# Fitting a minibinder to a Legionella signalling protein

The target is a two-component sensor histidine kinase and response regulator from Legionella, or possibly one domain of it. The binder is a 92-residue miniprotein.

Target sequence: MRVLIVEDGAFNAFCLTRLLESVCQQAQVTVVGDSLSALNYLRHNTPALVIVDGHLRAGDGLKCNGPALVDAIWQTNPHLPVLAWSDCETMRHAFAEIFKQYNKPFNEHTYWPKVVSHERIRMSFSYLLRTGSGSFEPLQRSERVEILHA

Starting binder: NEDEELGKRILRLLQTFANFVEEIEELDEDLIEEIEDLMLDEDDAFDSFESEEEFLNFVDQAYSLVSEDEEKRRRIRRRARRVFRRIARRRR

The two are predicted to dock like this:
């Protein structure tokens, strides 16, 4: 299972990578540090999940925070599961608005605090792989219709 | 308030480190030191403390602003003590 982490802090990225690998030994984690690198990765790769930090460096024209990246991701990859990862209340609200705009659930399975347990990781993986296109599914027309009715 | 913001930054880092140590069952000392170094390199929040006592008291005060859980406070304080010992070694 391929996971993309978008996080500019090496400490946070390392800790989460090791936690993910300990929950799922099959996990293949890629870390990128900014929105441009994330979007470039997605042009050539289809991960099962993208984990997006709320605070990202602005240096790529997106003026980037994580919510803006999620908006960009879902414009071209509407079925790609995205998990928001932040302790910032301002970012949590911004993530919630983008998830609502795309008619995506925003709950304990799709949003993590920075400090996250094995159990929460396991539950989120089970939820996202069960309800989303966590494995190589093509873009679905029905998912597009859901977004339009939001 | 710069002291409150500094406390939030330090607590976030310490809580992440503590959670990592609790959730990963088999850690060797080399890995723990690597993680400590990554944490200390990521944020200069730790640079202004000259003594272990000063640092630990600051961490206790910052924690008290967000929680009354004494057992978790003692765990964070123990983790902070280890981190300060790493800071002291790096300064030599």
């Amino acid at each position: 299972m391929r996971v993309l982490i978008v996080e500019d802090g090496a400490f946070n990225a390392f800790c989460l990578t090791r936690l993910l690998e300990s929950v799922c030994q099959q996990a293949q984690v890629t870390v990128v540090g900014d929105s441009l690198s994330a979007l470039n990765y997605l042009r050539h790769n289809t991960p099962a999940l993208v984990i997006v930090d709320g605070h990202l460096r602005a240096g790529d024209g997106l003026k980037c925070n994580g919510p803006a990246l999620v908006d960009a991701i879902w414009q071209t990859n509407p079925h790609l599961p995205v998990l928001a990862w932040s302790d910032c209340e301002t970012m949590r609200h911004a993530f919630a608005e983008i998830f609502k705009q795309y008619n995506k659930p925003f709950n304990e399975h799709t949003y993590w605090p920075k400090v996250v347990s094995h159990e929460r990781i396991r539950m989120s993986f089970s939820y996202l792989l069960r309800t989303g296109s966590g494995s190589f599914e093509p873009l679905q027309r029905s998912e597009r219709v859901e977004i339009l009715h939001a | 308030n710069e002291d409150e913001e500094l406390g939030k930054r330090i607590l976030r880092l310490l809580q992440t480190f503590a959670n990592f140590v609790e959730e990963i069952e088999e850690l060797d000392e080399d890995l723990i030191e690597e993680i400590e170094d990554l944490m200390l390199d990521e944020d200069d929040a730790f640079d202004s403390f000259e003594s272990e006592e000063e640092f630990l008291n600051f961490v206790d005060q910052a924690y008290s602003l967000v929680s009354e859980d004494e057992e978790k406070r003692r765990r964070i304080r123990r983790r902070a003590r280890r981190v300060f010992r790493r800071i002291a070694r790096r300064r030599r």

The site centres on a target helix that presents F11, F14, C15, R18 and L19, alongside a stretch running from V115 to H118. The binder's first helix touches both features, while its second covers the target's F11 and F14 rings.

All the structures and binding effects here, however plausible, are computed predictions and have not been measured. Each variant is made from, and compared with, the best design so far, called the working design.

## 1. T16V and E23H

Binder T16 lies against target F11 and C15. Binder E23 touches target L19, S117 and H118, with a hydrogen bond to H118. With valine and histidine in their places, the variant is predicted to bind far worse.

No reliable bound structure emerges, and the damage cannot be assigned to either replacement alone.

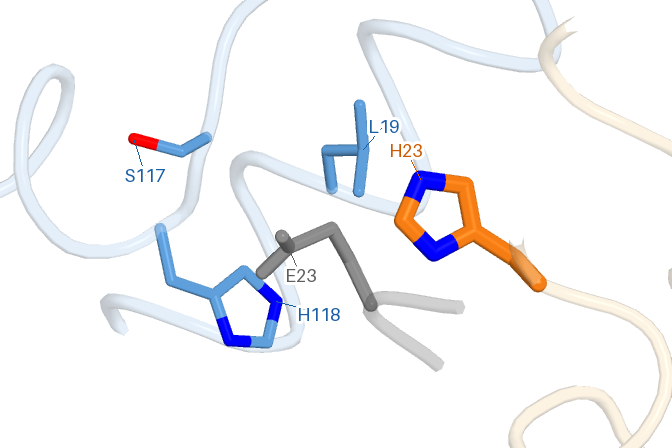
E23H laid onto the earlier pose, with the old side chain in gray, the new one in orange, and target L19, S117 and H118 in blue. The close-ups each come from a single predicted structure, whose polar contacts are dashed; only those that persist from model to model count as bonds in the text.

## 2. F20L

Leucine replaces F20, which sits in the binder's first helix and rests on target C15 and R18. The predicted effect is positive, and this becomes the working design.

L20 meets target C15 and L19, and binder I24 now reaches target S22. A smaller side chain that is still hydrophobic may let the helices settle together more comfortably.

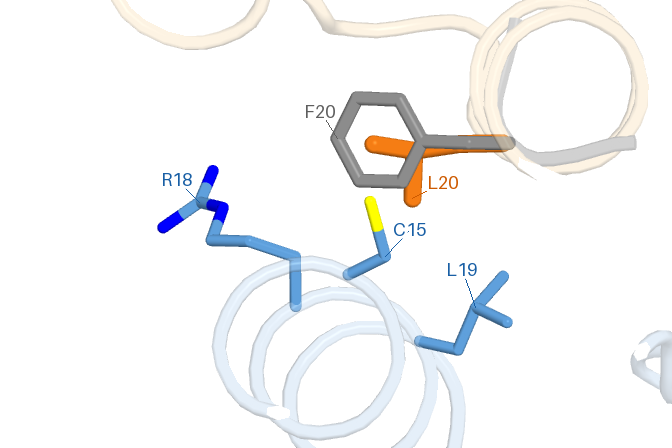
F20L beside target C15, R18 and L19.

## 3. R12Q and L13Y

Earlier in the same helix, binder R12 only grazes target D87, while L13 contacts target F11. Replacing them with glutamine and tyrosine is predicted to be advantageous, and both are carried forward.

Q12 brushes target N12 and K114, and Y13 keeps the contact with F11. Pairing aromatic rings could help, as could removing a positive charge near a lysine, but this variant does not separate the two.

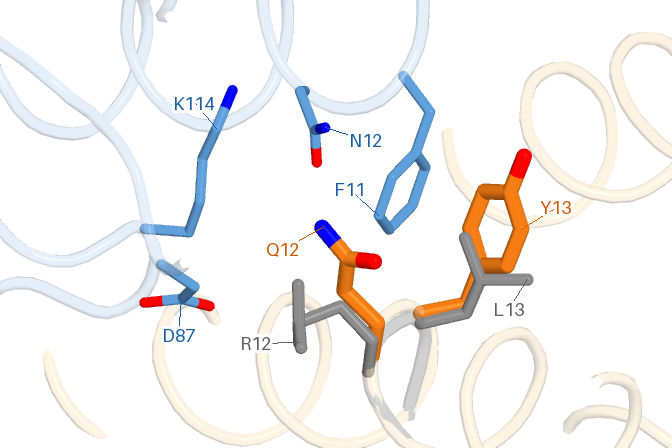
R12Q and L13Y with target F11, N12, D87 and K114.

## 4. I24M and E42T

Binder I24 reaches from a loop to target R18, L19 and S22. E42, in the binder's second helix, touches target G9 and hydrogen bonds to the backbone of A10 and F11. Methionine and threonine at these positions have a strongly negative predicted effect.

The binder cannot be placed with confidence. Glutamate suits the exposed backbone NH groups at the start of a helix, and threonine may be too short to reach them, although the methionine could also be responsible.

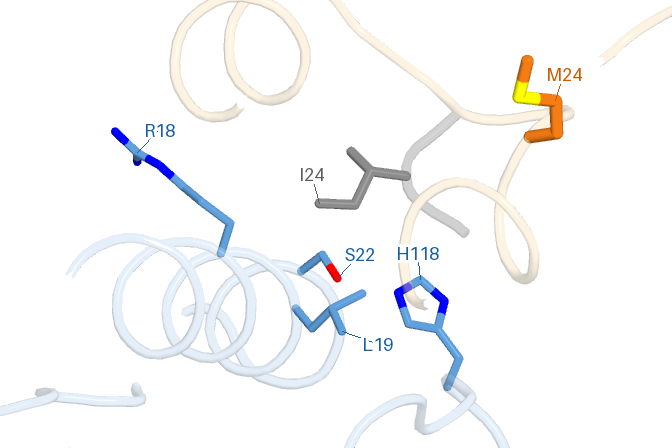
I24M laid onto the earlier pose, near target R18, L19, S22 and H118.

## 5. I35A

I35, in the binder's second helix, contacts target F11 and F14. Trimmed to alanine here, the binder is predicted to bind better, so A35 joins the working design.

A35 touches only F14, and binder L20 shifts from target L19 to R18. A methyl group probably leaves the target's rings more room than a branched side chain does.

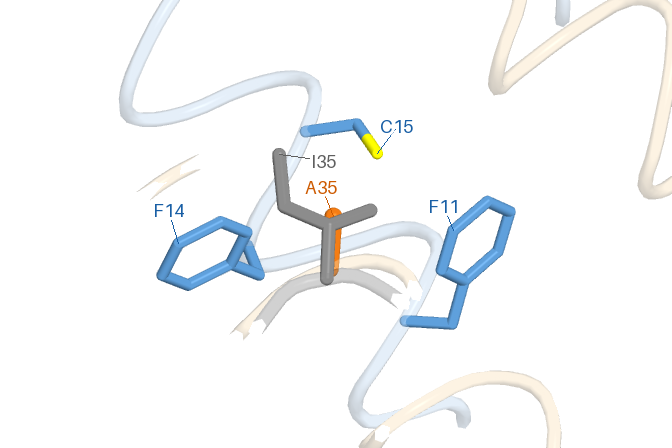
I35A facing target F11, F14 and C15.

## 6. L38V

One helical turn along, binder L38 also lies against target F11 and F14. Valine is predicted to be tolerated, with about the same binding, and the working design keeps leucine.

V38 holds both rings and adds target A10. Binder F17 picks up target F11, and binder E42 picks up A10. The hydrophobic cover seems to be preserved, with no evident benefit from the extra contacts.

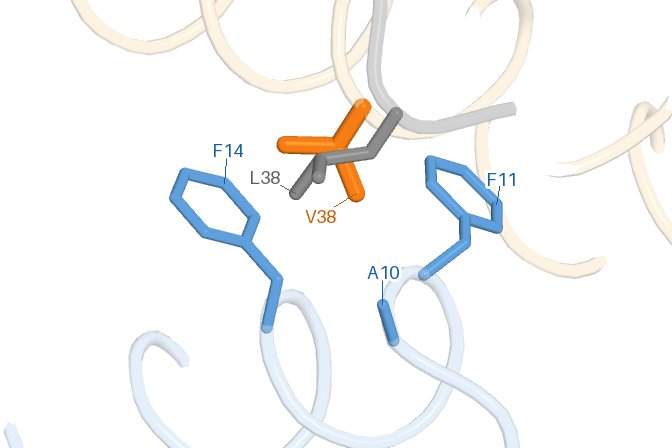
L38V with target A10, F11 and F14.

## 7. A35V and L38R

This variant puts valine at binder A35, which touches target F14, and arginine at L38, which touches F11 and F14. The pair is predicted to be severely damaging.

V35 now contacts F11 instead, R38 retains only F14, and binder L20 moves from target R18 to L19. Crowding at position 35 or a charge on the hydrophobic patch could each account for the loss.

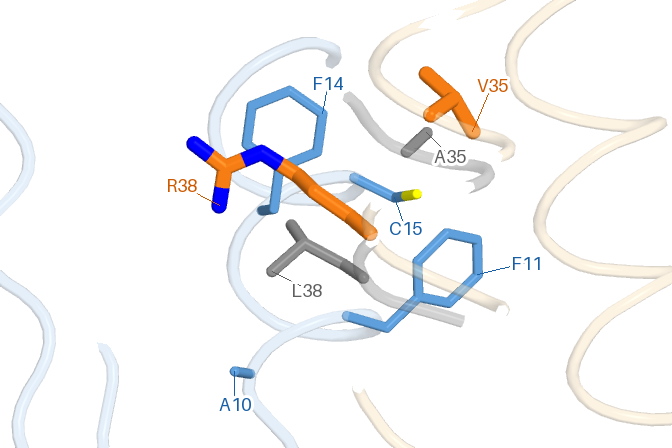
L38R and A35V beside target A10, F11, F14 and C15.

## 8. E23I and L31A

Binder E23 lies against target L19 and S117 and hydrogen bonds to the H118 backbone, while binder L31 contacts target F14 and R18. With isoleucine at 23 and alanine at 31, the predicted effect is negative.

I23 touches the same residues without the hydrogen bond, A31 hardly reaches its partners, and binder L20 loses target R18. Thinner packing around F14 and R18 is a plausible cause, though neither replacement is isolated.

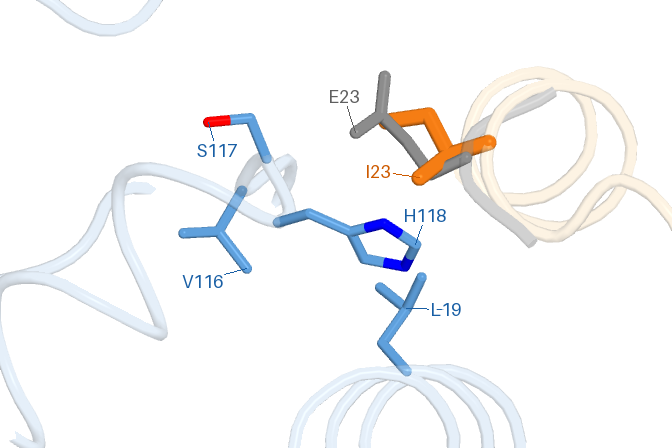
E23I among target L19, V116, S117 and H118.

## 9. E23T

Here binder E23, with its contacts to target L19, S117 and the H118 backbone, changes alone to threonine. Predicted binding is essentially unchanged, and the working design retains glutamate.

T23 rests against L19 and H118 without the hydrogen bond. This suggests that neither that bond nor the negative charge is essential.

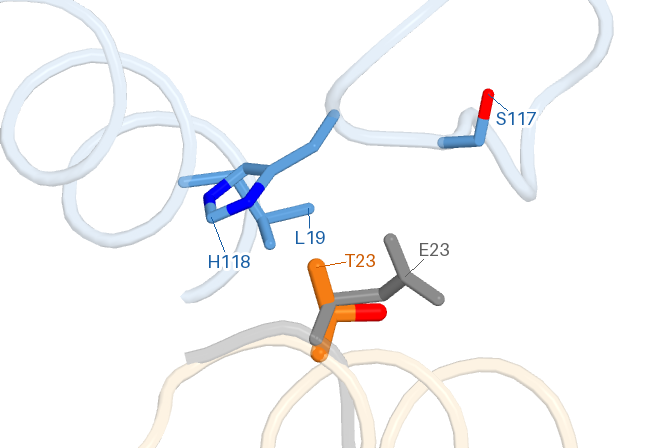
E23T with target L19, S117 and H118.

## 10. N19Q

Binder N19 touches target V115 and hydrogen bonds to the backbone of V116. Glutamine offers the same amide on a side chain one carbon longer. The variant is predicted to bind worse.

Q19 keeps both interactions, but binder E23 loses its hold on target L19, S117 and H118. The extra length may preserve the hydrogen bond at the price of nudging this end of the helix away.

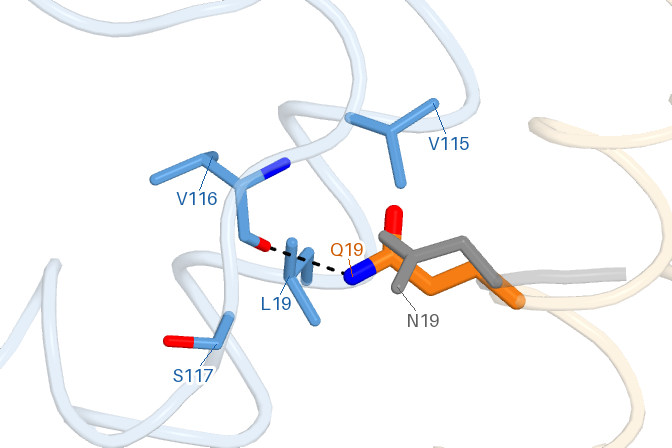
N19Q near target L19, V115, V116 and S117.

## 11. A35G

Glycine removes the methyl group of binder A35, which sits against target F14. The predicted effect is large and negative.

The modelling finds no convincing bound arrangement. Glycine likely costs both the small hydrophobic contact and some helix stability, since its backbone is much more flexible than alanine's.

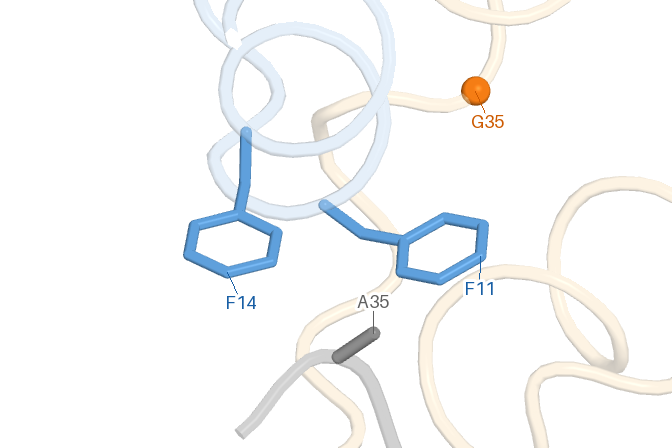
A35G laid onto the earlier pose, with target F11 and F14.

## 12. M39L

M39, in the binder's second helix, leans on target F11. Replacing it with leucine is predicted to be damaging.

L39 still touches F11, and binder F17 and A35 gain contact with that ring, so the contacts do not explain the result. Methionine's flexible, unbranched chain may simply fit the ring better.

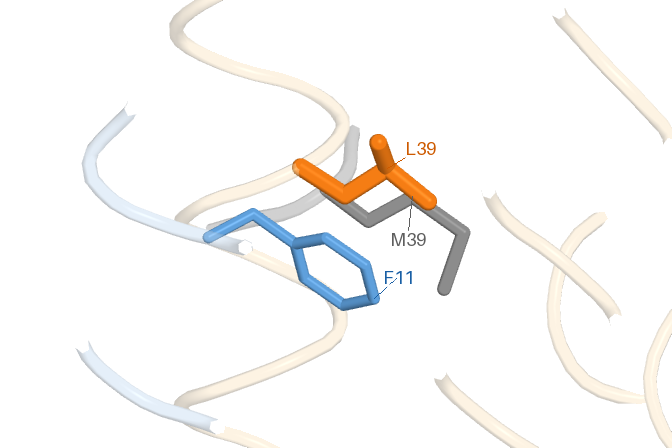
M39L next to target F11.

## 13. A35L

Binder A35, the neighbour of target F14, now grows to leucine. This variant is predicted to bind worse than the working design.

L35 reaches both F11 and F14, but binder L20 and L31 lose target R18, and binder E34 loses F14. Despite some gains elsewhere, including a hydrogen bond from binder E23 to target H118, the bulk appears to disturb the surrounding packing.

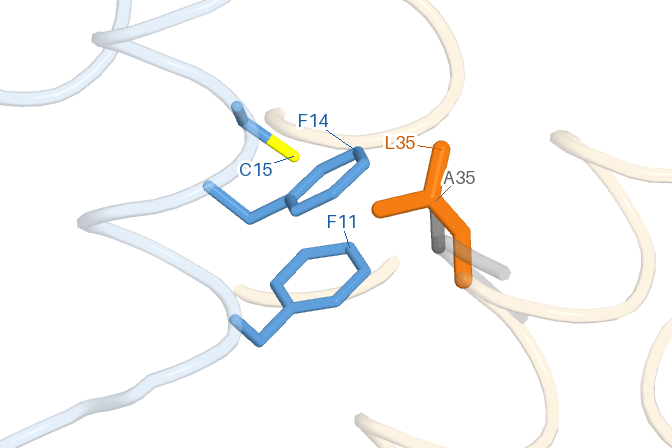
A35L facing target F11, F14 and C15.

## 14. L20F and I24E

Binder L20, on target C15 and R18, returns to phenylalanine. Binder I24, on target R18, L19 and S22, becomes glutamate. Together they are predicted to be highly damaging.

There is no dependable complex to inspect. Phenylalanine is already the less favored choice in variant 2, and a charge beside target L19 may add to the cost, even with R18 nearby.

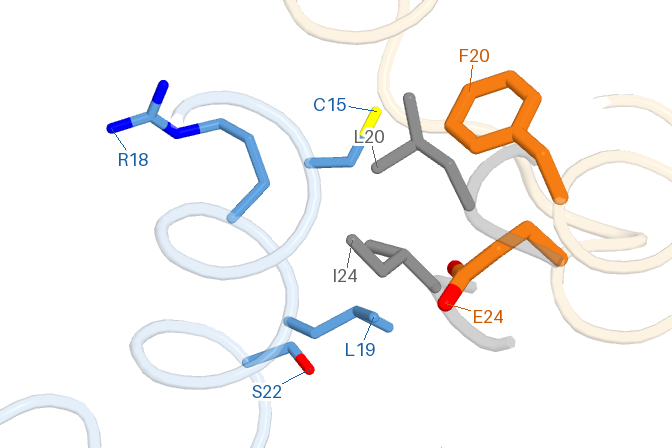
I24E and L20F laid onto the earlier pose, with target C15, R18, L19 and S22.

## 15. E23I and M39H

Isoleucine replaces binder E23, which meets target L19, S117 and H118, and histidine replaces binder M39, which meets target F11. The result is predicted to bind far worse.

Its position on the target is uncertain. A rigid, polar histidine may be a poor partner for F11, but E23I is never tested alone and may share the blame.

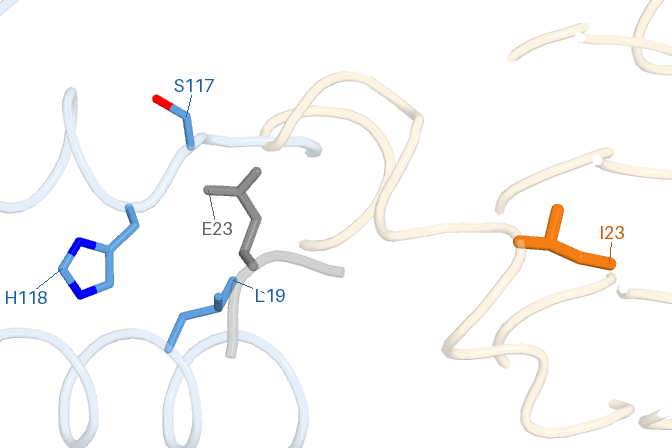
E23I laid onto the earlier pose, beside target L19, S117 and H118.

## What this target wants from a binder

The best design is variant 5, which carries R12Q, L13Y, F20L and I35A. It is predicted to bind far better than the starting binder, and its interface is modelled with confidence.

Final binder: NEDEELGKRILQYLQTFANLVEEIEELDEDLIEEAEDLMLDEDDAFDSFESEEEFLNFVDQAYSLVSEDEEKRRRIRRRARRVFRRIARRRR

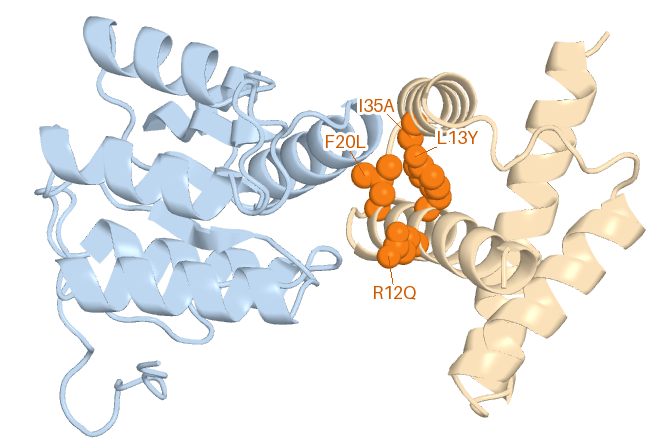
The whole final complex, with the target in pale blue, the binder in pale orange and the side chains that differ from the start as orange spheres.

The predictions favor a closely fitted hydrophobic surface around target F11 and F14, formed mainly by binder Y13, T16, L31, A35, L38 and M39. At position 35, alanine does better than isoleucine or leucine and far better than glycine. Position 38 accepts leucine or valine, while 39 prefers methionine to leucine. Y13 is supported only together with Q12.

Along target C15, R18, L19 and S22, the favored design places aliphatic side chains, binder L20 and I24. At the edges, polar binder residues hydrogen bond to the target backbone: N19 to V116, E42 to A10 and F11, and E23 to H118. Position 19 prefers the shorter amide, whereas 23 also tolerates threonine.

The predictions argue against bulk or glycine at binder position 35 and phenylalanine at 20. With less certainty, because the replacements come in pairs, they also discourage charges at 24 and 38 and shorter side chains at 31 and 42. On this surface, how well a side chain fits appears to matter more than how many residues it touches.